# Designing a nanobody against an ASPIC/UnbV domain-containing protein

Our target is an ASPIC/UnbV domain-containing protein from an Acidobacteriota bacterium.

Target sequence: MNGPAYLLRNDGGNADHWMEIKTVGRESNRDGIGARVEVRTGAERQIDEVRSGGSYLSQNDLRLHFGLGSHVMVDEVTLRWPSGRVDRLRKVPANRLIIVEEGKGLVRAQP

Starting nanobody, numbered sequentially along the chain: QVQLQESGGGLEQAGDSLRLSCAASGLTISNYDMGWFRQAPGKEREFVAYINSNGRFAYYTNSVKGRFTISRDNAKNTVYLQMNSLKPEDTAVYYCARYNLIADIESEEDVDYWGQGTQVTVSS

The two are predicted to dock like this:
């Protein structure tokens, strides 16, 4: 794809790794709004929260995006749901969307 | 009908190299992440190496990092493990694995197809 340059940055195999996470609530609201998600790669940790968007376009995309730099794998994903439940995933390969359901863990992954 | 078949195992001396192959039949592997596990006598099967579906990313257990290389040739429906600088501790049955859904690449629970295994023996 050769859209605007801001969409395509190829620094070889050691940069621009990523993970997207979509939450599906059960005891919590269906979209998992309010879930806190922590991604750990080595000693580095990133935390984000699922929030409803303010505009029409943002309301249809509740996926969290994590830049992983040179890491090809996430060592741990911790999801703290609004219900108080905590789910954990370990050793998850990068460069994919994962769908995590409260209480069930990873239910789908898309490269 | 669906089968992963390893080959290339054998008896080697410490310091030697060996290449294992895993050929899939009755299925294609091109859209699946793949891996190698091994089981030494009297021990549980352990993770060795992982490679993603397009072959661009690999991950290794610490004891083989720098010595082993996983690769794949999707056109030949085959995964490889190049094993350099072999040590007696590498002695094990080596199993090819196809992952289905990965929450832990080191866990056997995410493997949906196993090969039959090939014996690698490394003498000192």
């Amino acid at each position: 794809m050769n859209g605007p340059a801001y969409l395509l940055r190829n620094d070889g195999g050691n940069a621009d790794h990523w993970m997207e996470i979509k939450t599906v609530g059960r005891e919590s609201n269906r979209d998992g709004i309010g879930a806190r998600v922590e991604v750990r790669t080595g000693a580095e940790r990133q935390i984000d929260e699922v929030r409803s968007g303010g505009s029409y376009l943002s309301q249809n995309d509740l996926r969290l995006h994590f830049g992983l730099g040179s890491h090809v794998m996430v060592d741990e994903v911790t999801l703290r749901w609004p219900s108080g439940r905590v789910d954990r995933l370990r050793k998850v390969p990068a460069n994919r969307l994962i769908i995590v359901e409260e209480g069930k863990g990873l239910v789908r992954a898309q490269p | 009908q669906v089968q992963l078949q390893e080959s290339g195992g054998g008896l080697e001396q410490a310091g030697d190299s060996l290449r294992l192959s895993c050929a899939a039949s009755g299925l294609t592997i091109s859209n699946y992440d793949m891996g190698w596990f091994r089981q030494a006598p009297g021990k549980e099967r352990e993770f060795v190496a992982y490679i993603n579906s397009n072959g661009r990313f690999a991950y290794y257990t610490n004891s083989v990092k720098g010595r082993f290389t996983i690769s794949r040739d999707n056109a030949k429906n085959t995964v490889y493990l190049q094993m350099n600088s072999l040590k007696p501790e590498d002695t094990a049955v080596y199993y090819c694995a196809r992952y289905n859904l990965i929450a832990d690449i080191e866990s056997e629970e995410d493997v949906d197809y196993w090969g039959q295994g090939t014996q690698v023996t490394v003498s000192s």

The structures here are computed rather than measured, so every effect on binding is a prediction.

## The binder loops facing the target's Arg90 and Arg96

We begin with Asp33Gly, Leu101Phe and Asp104Asn in the binder, and this variant is expected to be a weaker binder than the start. Asp33, in CDR1, forms a salt bridge with the target's Arg96. In CDR3, Asp104 forms one with target Arg90, while Leu101 rests against target Leu106, Val107 and Arg108. The variant cannot be placed reliably on the target. Removing both negative charges is a plausible cause, though we cannot separate it from the change at 101.

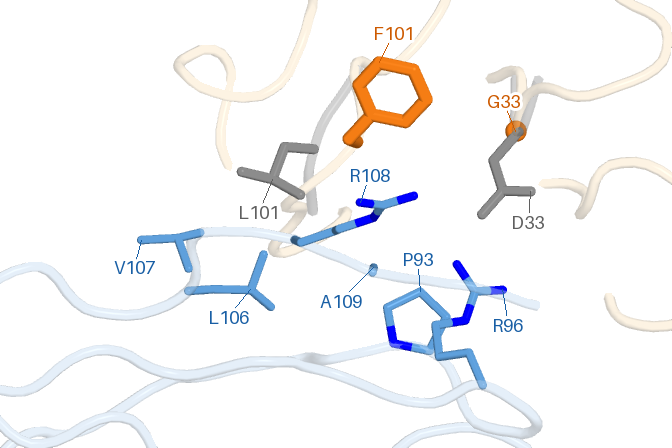
Leu101Phe and Asp33Gly, overlaid on the earlier pose near target Arg96, Leu106 and Arg108, with old side chains gray, new ones orange and target residues blue. Only one of the repeated predictions is pictured each time, with dashes for its possible hydrogen bonds; a bond that most other predictions lack is treated as absent in the text.

Next come Asp33Pro and Phe57Ile, and predicted affinity decreases. Proline cannot form the salt bridge to target Arg96, and isoleucine lacks the flat ring that Phe57, in CDR2, lays against target His17, Val72 and Asn95. With no dependable structure for the complex, either loss could be responsible.

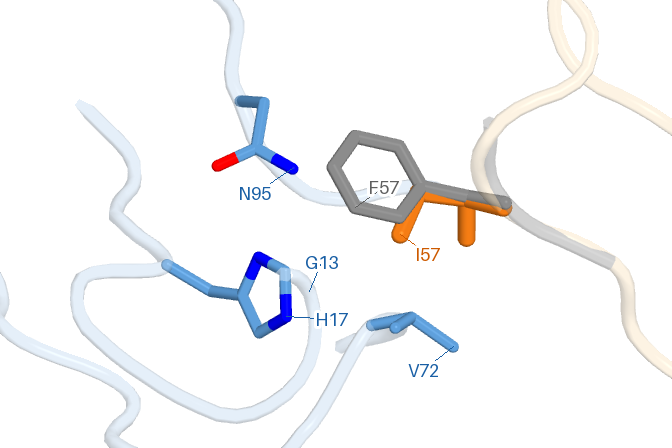
Phe57Ile, overlaid on the earlier pose beside target His17, Val72 and Asn95.

Ala58Thr, Ala103Phe and Glu106Asp together give a predicted loss. In the starting design, Ala58 only grazes target Val72, Ala103 makes a backbone hydrogen bond with target Arg90, and Glu106 lies against target Lys91. The variant's position is uncertain. Perhaps a ring crowds the backbone pairing, or the shorter acid falls short of the lysine.

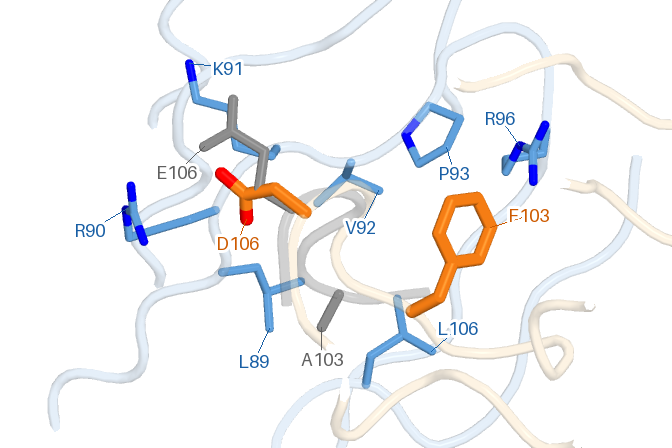
Ala103Phe and Glu106Asp, overlaid on the earlier pose near target Arg90, Lys91 and Pro93.

Now take Phe57Trp, Ile102Ala and Asp104Gln. This variant is expected to be a much stronger binder, and it becomes the best design so far. The nanobody settles into a different position. Where Ile102 touched target Pro93, the small Ala102 meets target Leu106 and Arg108. Gln104 gives up the salt bridge, but lies against target Leu89 and Arg90 and hydrogen-bonds to the Arg90 backbone. Trp57 keeps target His17 and Val72 while leaving Asn95.

Unchanged binder residues find new partners too. Tyr59 gains a hydrogen bond to target Lys91, Tyr50 trades its hydrogen bond to target Arg96 for contact with Met73, and Leu101 leaves target Leu106 and Val107. The likely benefit is a better overall fit of CDR3 along the target's strands, and the credit belongs to the three changes jointly.

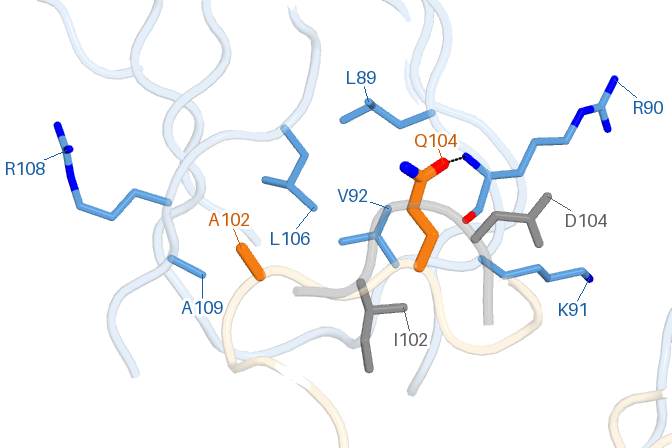
Asp104Gln and Ile102Ala beside target Leu89, Arg90, Leu106 and Arg108.

From this new design, Trp57Tyr with Gln104Ser is expected to reduce affinity sharply. Both side chains shrink, and no convincing complex emerges. Tyrosine offers less surface to target His17 and Val72, and serine is probably too short to reproduce glutamine's contacts with target Leu89 and Arg90.

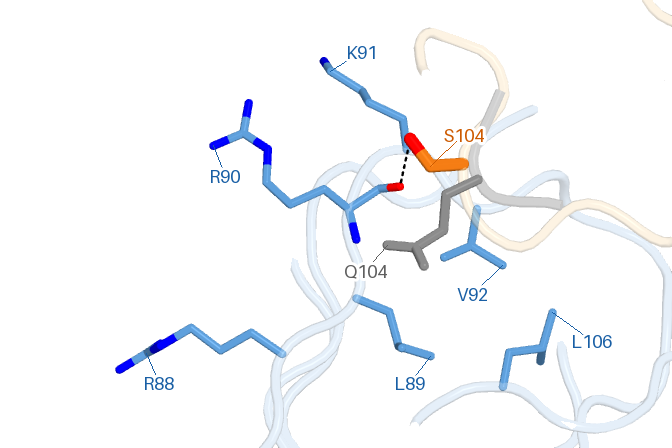
Gln104Ser near target Leu89, Arg90 and Lys91.

## The target's C-terminal end and its Met73 patch

With Leu101Phe and Asp110Asn, predicted affinity increases, and we carry both forward. In the shifted complex, Leu101 merely brushes target Arg96 and Ala109. Phe101 rests against target Ala109 and Pro111, near the end of the chain, and gains a hydrogen bond to Arg96 that involves backbone atoms. Elsewhere, binder Tyr50 loses touch with target Met73.

An aromatic ring makes a good partner for proline, and binder position 110 has no lasting target contact before or after, so phenylalanine is the likelier contributor. Notice that Leu101Phe also appeared in our first variant. A predicted loss for a group of changes does not rule out each member.

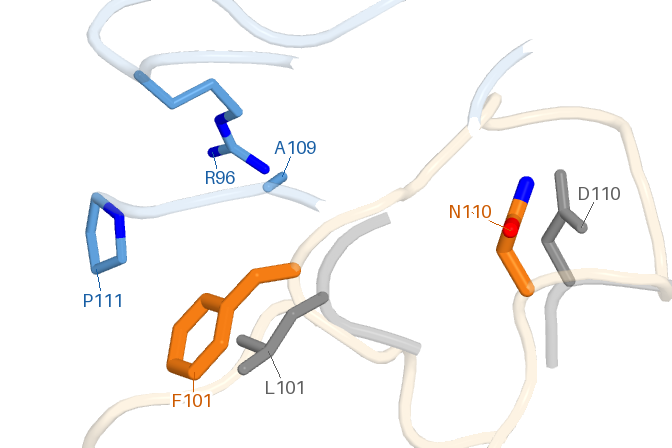
Leu101Phe and Asp110Asn, with target Arg96, Ala109 and Pro111.

The combination of Trp57Leu, Tyr59Trp and Phe101Asp is predicted to be very harmful. Leu57 still touches target Val72. Trp59 spreads over target Ala5, Val72 and Met73, but loses tyrosine's contact and hydrogen bond with Lys91, and binder Ile105 no longer nestles against that lysine either. Asp101 meets target Arg108 and pairs with the Ala109 backbone, giving up Pro111 and Arg96. The new contacts apparently do not make up for the old ones.

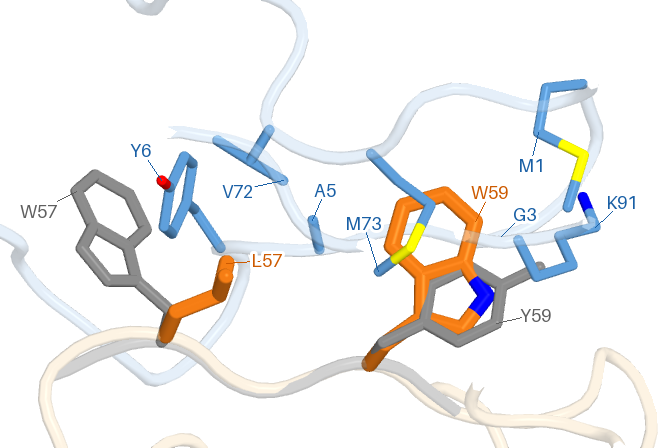
Tyr59Trp and Trp57Leu near target Ala5, Val72, Met73 and Lys91, with the old binder overlaid on the new pose.

## Around the target's Lys91 and Pro93

Asp33Arg with Ile105Val brings a large predicted loss. The first change puts a positive charge where an acid pairs with target Arg96. The second trims a CDR3 residue that lies against target Met73, Lys91 and Pro93 while its backbone hydrogen-bonds to that of Lys91. The modelled complex is unreliable, so repulsion and a poorer hydrophobic fit both remain possible explanations.

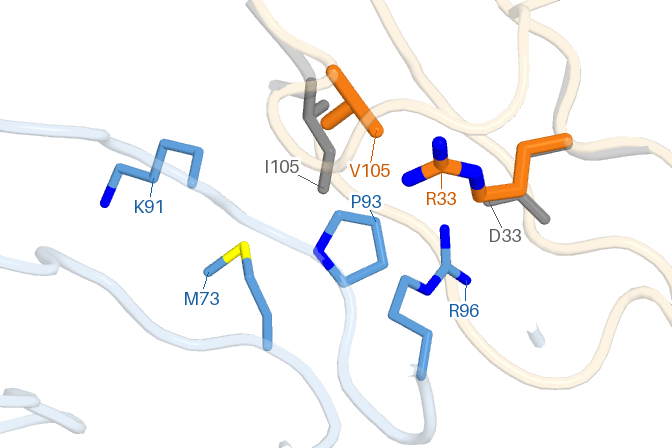
Ile105Val and Asp33Arg, overlaid on the earlier pose near target Met73, Lys91, Pro93 and Arg96.

What if Ala102Ile and Gln104Asp restore two starting residues? Predicted affinity decreases steeply, and the binder finds no well-defined position. Isoleucine may be too bulky for alanine's place by target Leu106 and Arg108, while aspartate may not reach the Arg90 backbone as glutamine does. This suggests that the pair mattered in the earlier predicted gain, without telling us which mattered more.

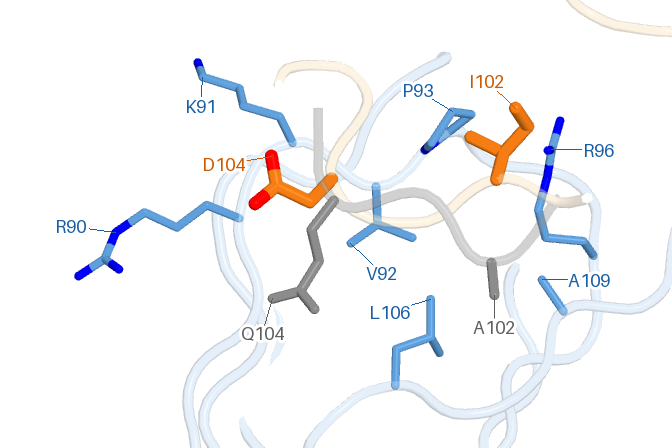
Ala102Ile and Gln104Asp near target Arg90, Lys91 and Leu106.

The variant carrying Phe101His and Ile105Asp is expected to be a far weaker binder. Histidine is a smaller, more polar partner for target Ala109 and Pro111. Aspartate brings a charge between target Met73 and Pro93, which may be costly even with Lys91 nearby. We have no trustworthy structure in which to check either idea.

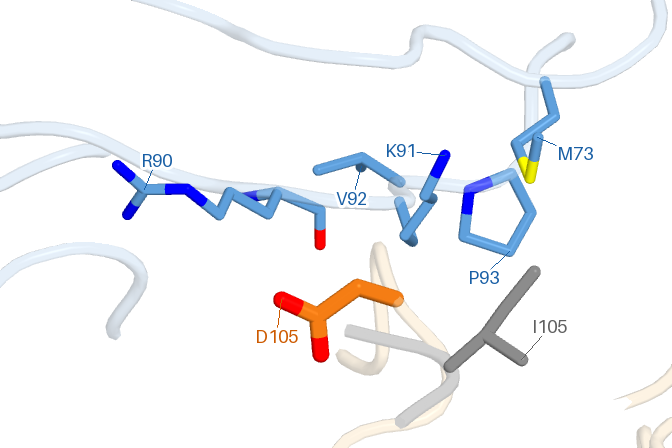
Ile105Asp, overlaid on the earlier pose beside target Met73, Lys91 and Pro93.

Asn54Asp, Trp57Tyr and Gln104Ser are expected to reduce affinity greatly. Asn54, in CDR2, makes no persistent contact with the target. The other two changes again shrink the side chains facing target Val72 and Leu89, and again the placement is uncertain. Since that pair has already given a large predicted loss, it is the likelier cause.

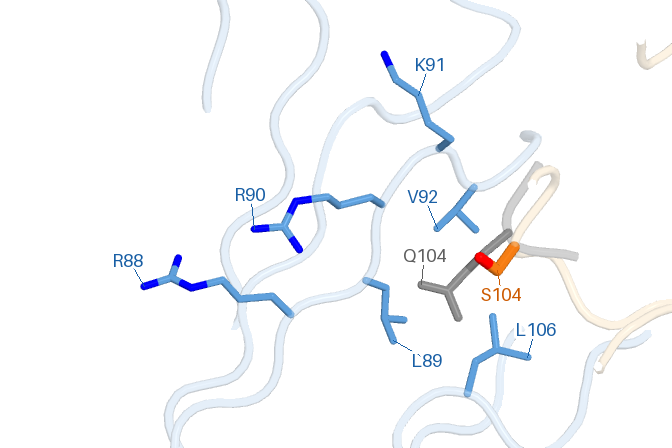
Gln104Ser beside target Leu89, Arg90 and Leu106.

For Asp33Ser with Tyr50Phe, we see another large predicted loss and no credible complex. Phenylalanine keeps the ring that Tyr50 sets against target Pro93, dropping only the hydroxyl, whereas serine cannot form the salt bridge to target Arg96. Every replacement of Asp33 so far accompanies a predicted loss. That points toward the acid, although it is never changed alone.

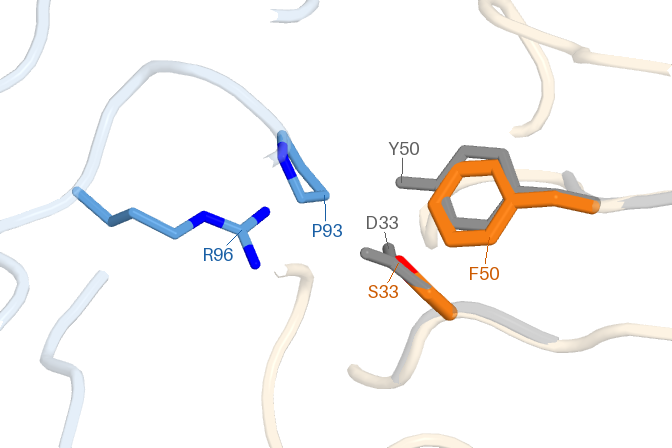
Asp33Ser and Tyr50Phe, overlaid on the earlier pose beside target Pro93 and Arg96.

## CDR3 near the target's Leu106, and the neighboring CDR2

Phe101Tyr and Ala102Thr each add a hydroxyl, and together they are predicted to be very harmful. Tyr101 keeps target Pro111 but loses Ala109 and the hydrogen bond to Arg96. Thr102 keeps target Leu106 but loses Arg108. This stretch of CDR3 seems to tolerate little added bulk or polarity.

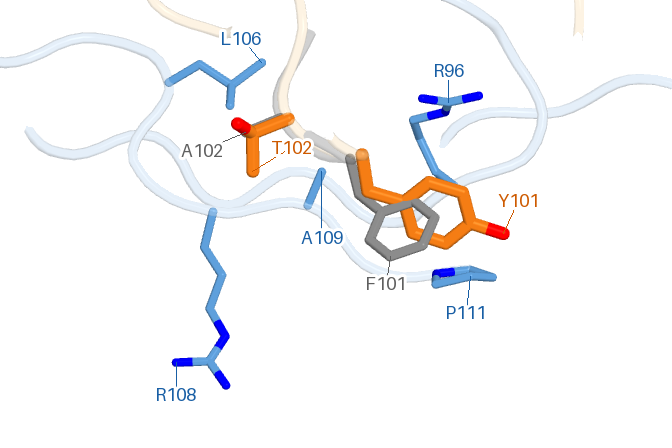
Phe101Tyr and Ala102Thr among target Arg96, Leu106, Arg108, Ala109 and Pro111.

With Ala103Gly and Asn110Ser, predicted affinity decreases sharply. Ala103 only skims target Pro93 and Leu106, glycine's contacts are similarly faint, and binder position 110 still has no stable partner. Yet the nanobody moves, and its Phe101 leaves target Arg96, Ala109 and Pro111 for Leu106. The changed residues' own contacts do not explain this, though glycine may loosen the loop that holds the ring in place.

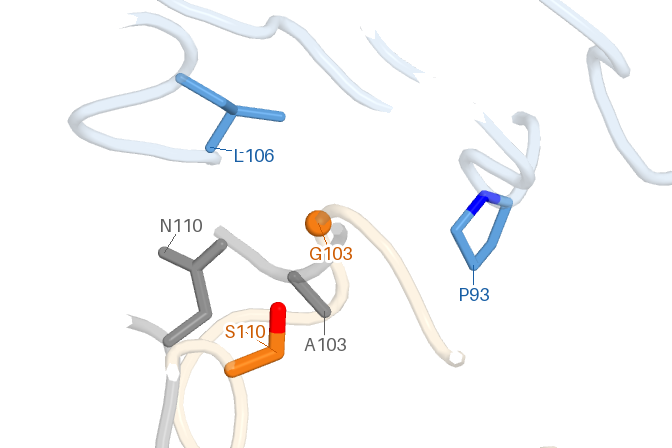
Ala103Gly and Asn110Ser, with target Pro93 and Leu106.

Ala102Tyr with Ile105Arg is expected to make a much weaker binder, and its position on the target is unresolved. Tyrosine probably overfills alanine's space by target Leu106 and Arg108. Arginine replaces the hydrophobic partner of target Met73 and Pro93 with a positive charge, right beside Lys91.

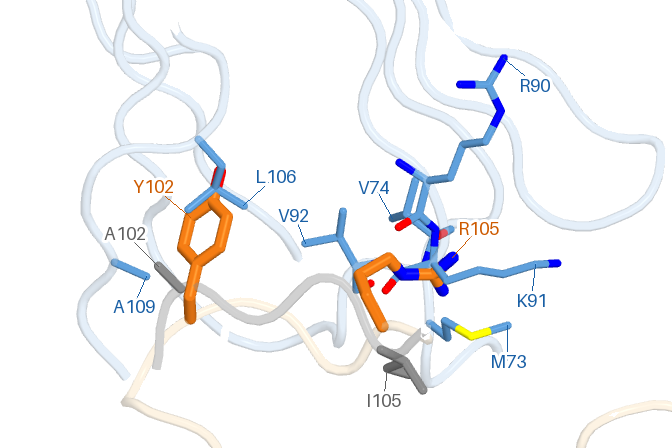
Ile105Arg and Ala102Tyr, overlaid on the earlier pose near target Met73, Lys91 and Leu106.

In CDR2, Tyr50Ile and Tyr59Trp give a large predicted loss. Isoleucine removes the ring against target Pro93, and tryptophan lacks the hydroxyl with which Tyr59 can hydrogen-bond to target Lys91. No reliable complex is found, but Trp59 did lose that bond in the earlier variant that carried it.

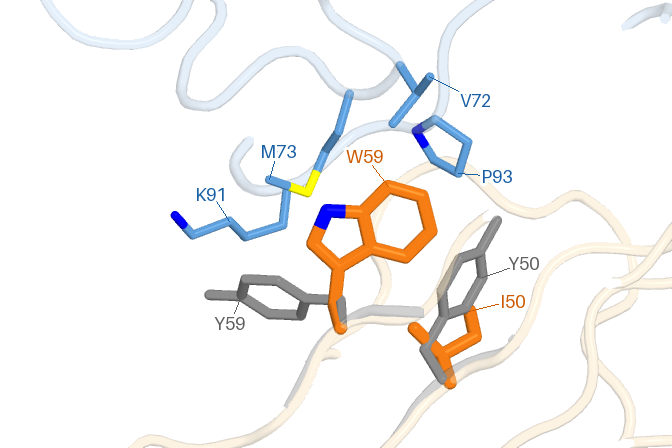
Tyr59Trp and Tyr50Ile, overlaid on the earlier pose near target Met73, Lys91 and Pro93.

Arg56Ser with Ala103Val is expected to enhance affinity, and this becomes the best design so far. Valine turns alanine's glancing contact with target Pro93 into a real one, and binder Trp57 now reaches that proline too. A modestly larger hydrophobic side chain seems to fill a gap here. Binder position 56 stays clear of lasting contact, although removing a positive charge might also help opposite a surface rich in arginine and lysine.

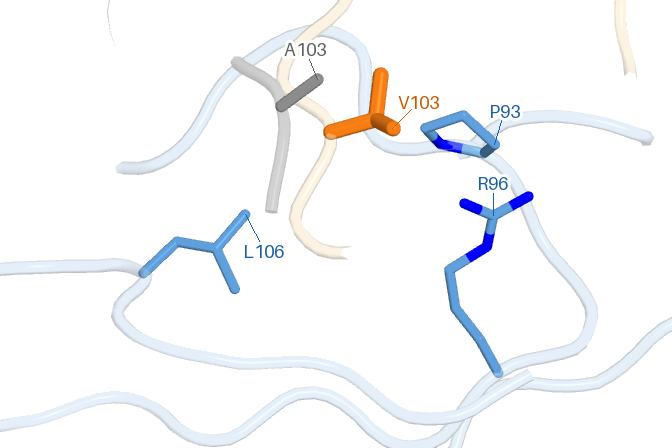
Ala103Val beside target Pro93, Arg96 and Leu106.

Building on that, Tyr50Gly with Gly55Ile is expected to reduce affinity substantially. Glycine leaves nothing to meet target Pro93, and binder Ile105 loses its contact with the proline as well. Position 55 in the binder has no regular target partner with either residue. The thinner cover over Pro93 is the likeliest explanation, though replacing Gly55 could also strain CDR2.

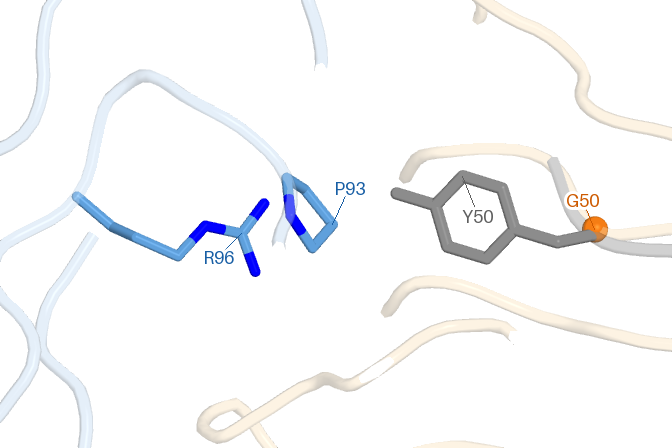
Tyr50Gly near target Pro93 and Arg96.

## The whole interface

The best design overall carries Arg56Ser, Phe57Trp, Leu101Phe, Ile102Ala, Ala103Val, Asp104Gln and Asp110Asn. It is expected to be a much stronger binder than the start, and its interface is modelled with confidence.

Final sequence: QVQLQESGGGLEQAGDSLRLSCAASGLTISNYDMGWFRQAPGKEREFVAYINSNGSWAYYTNSVKGRFTISRDNAKNTVYLQMNSLKPEDTAVYYCARYNFAVQIESEENVDYWGQGTQVTVSS

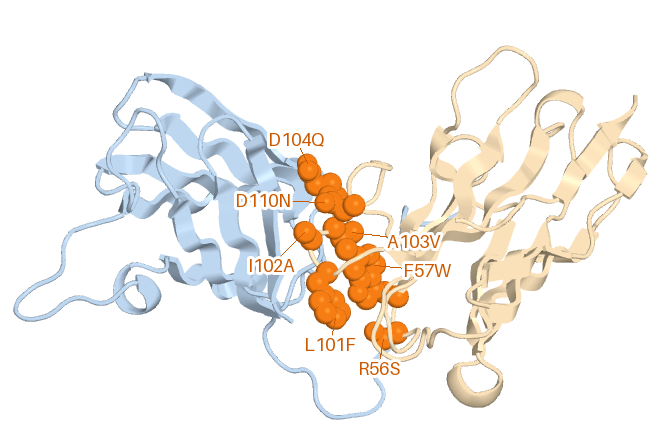
The whole final complex, with the target pale blue, the binder pale orange and side chains that differ from the start as orange spheres.

So what does this target want? The predictions favor hydrophobic cover over its Val72, Met73 and Pro93. Binder Tyr50, Trp57, Val103 and Ile105 gather around the proline, Trp57 also covers Val72 and Met73, and Tyr59 spans Met73 and Lys91. They also favor an acid at binder position 33, paired with target Arg96.

Along CDR3, the predictions favor phenylalanine at 101 against target Ala109 and Pro111, a small alanine at 102 by target Leu106 and Arg108, and glutamine at 104, reaching target Leu89 and the Arg90 backbone. Ile105 pairs with the backbone of target Lys91, and binder Glu106 lies against that same lysine.

The predictions disfavor losing the acid at binder position 33, removing the ring at 50, shrinking 57 or 104, and putting tryptophan at 59. They also disfavor polar replacements at 101, bulk at 102, glycine at 103 and charge at 105. Because these changes always come in groups, the advice for any single position remains an inference.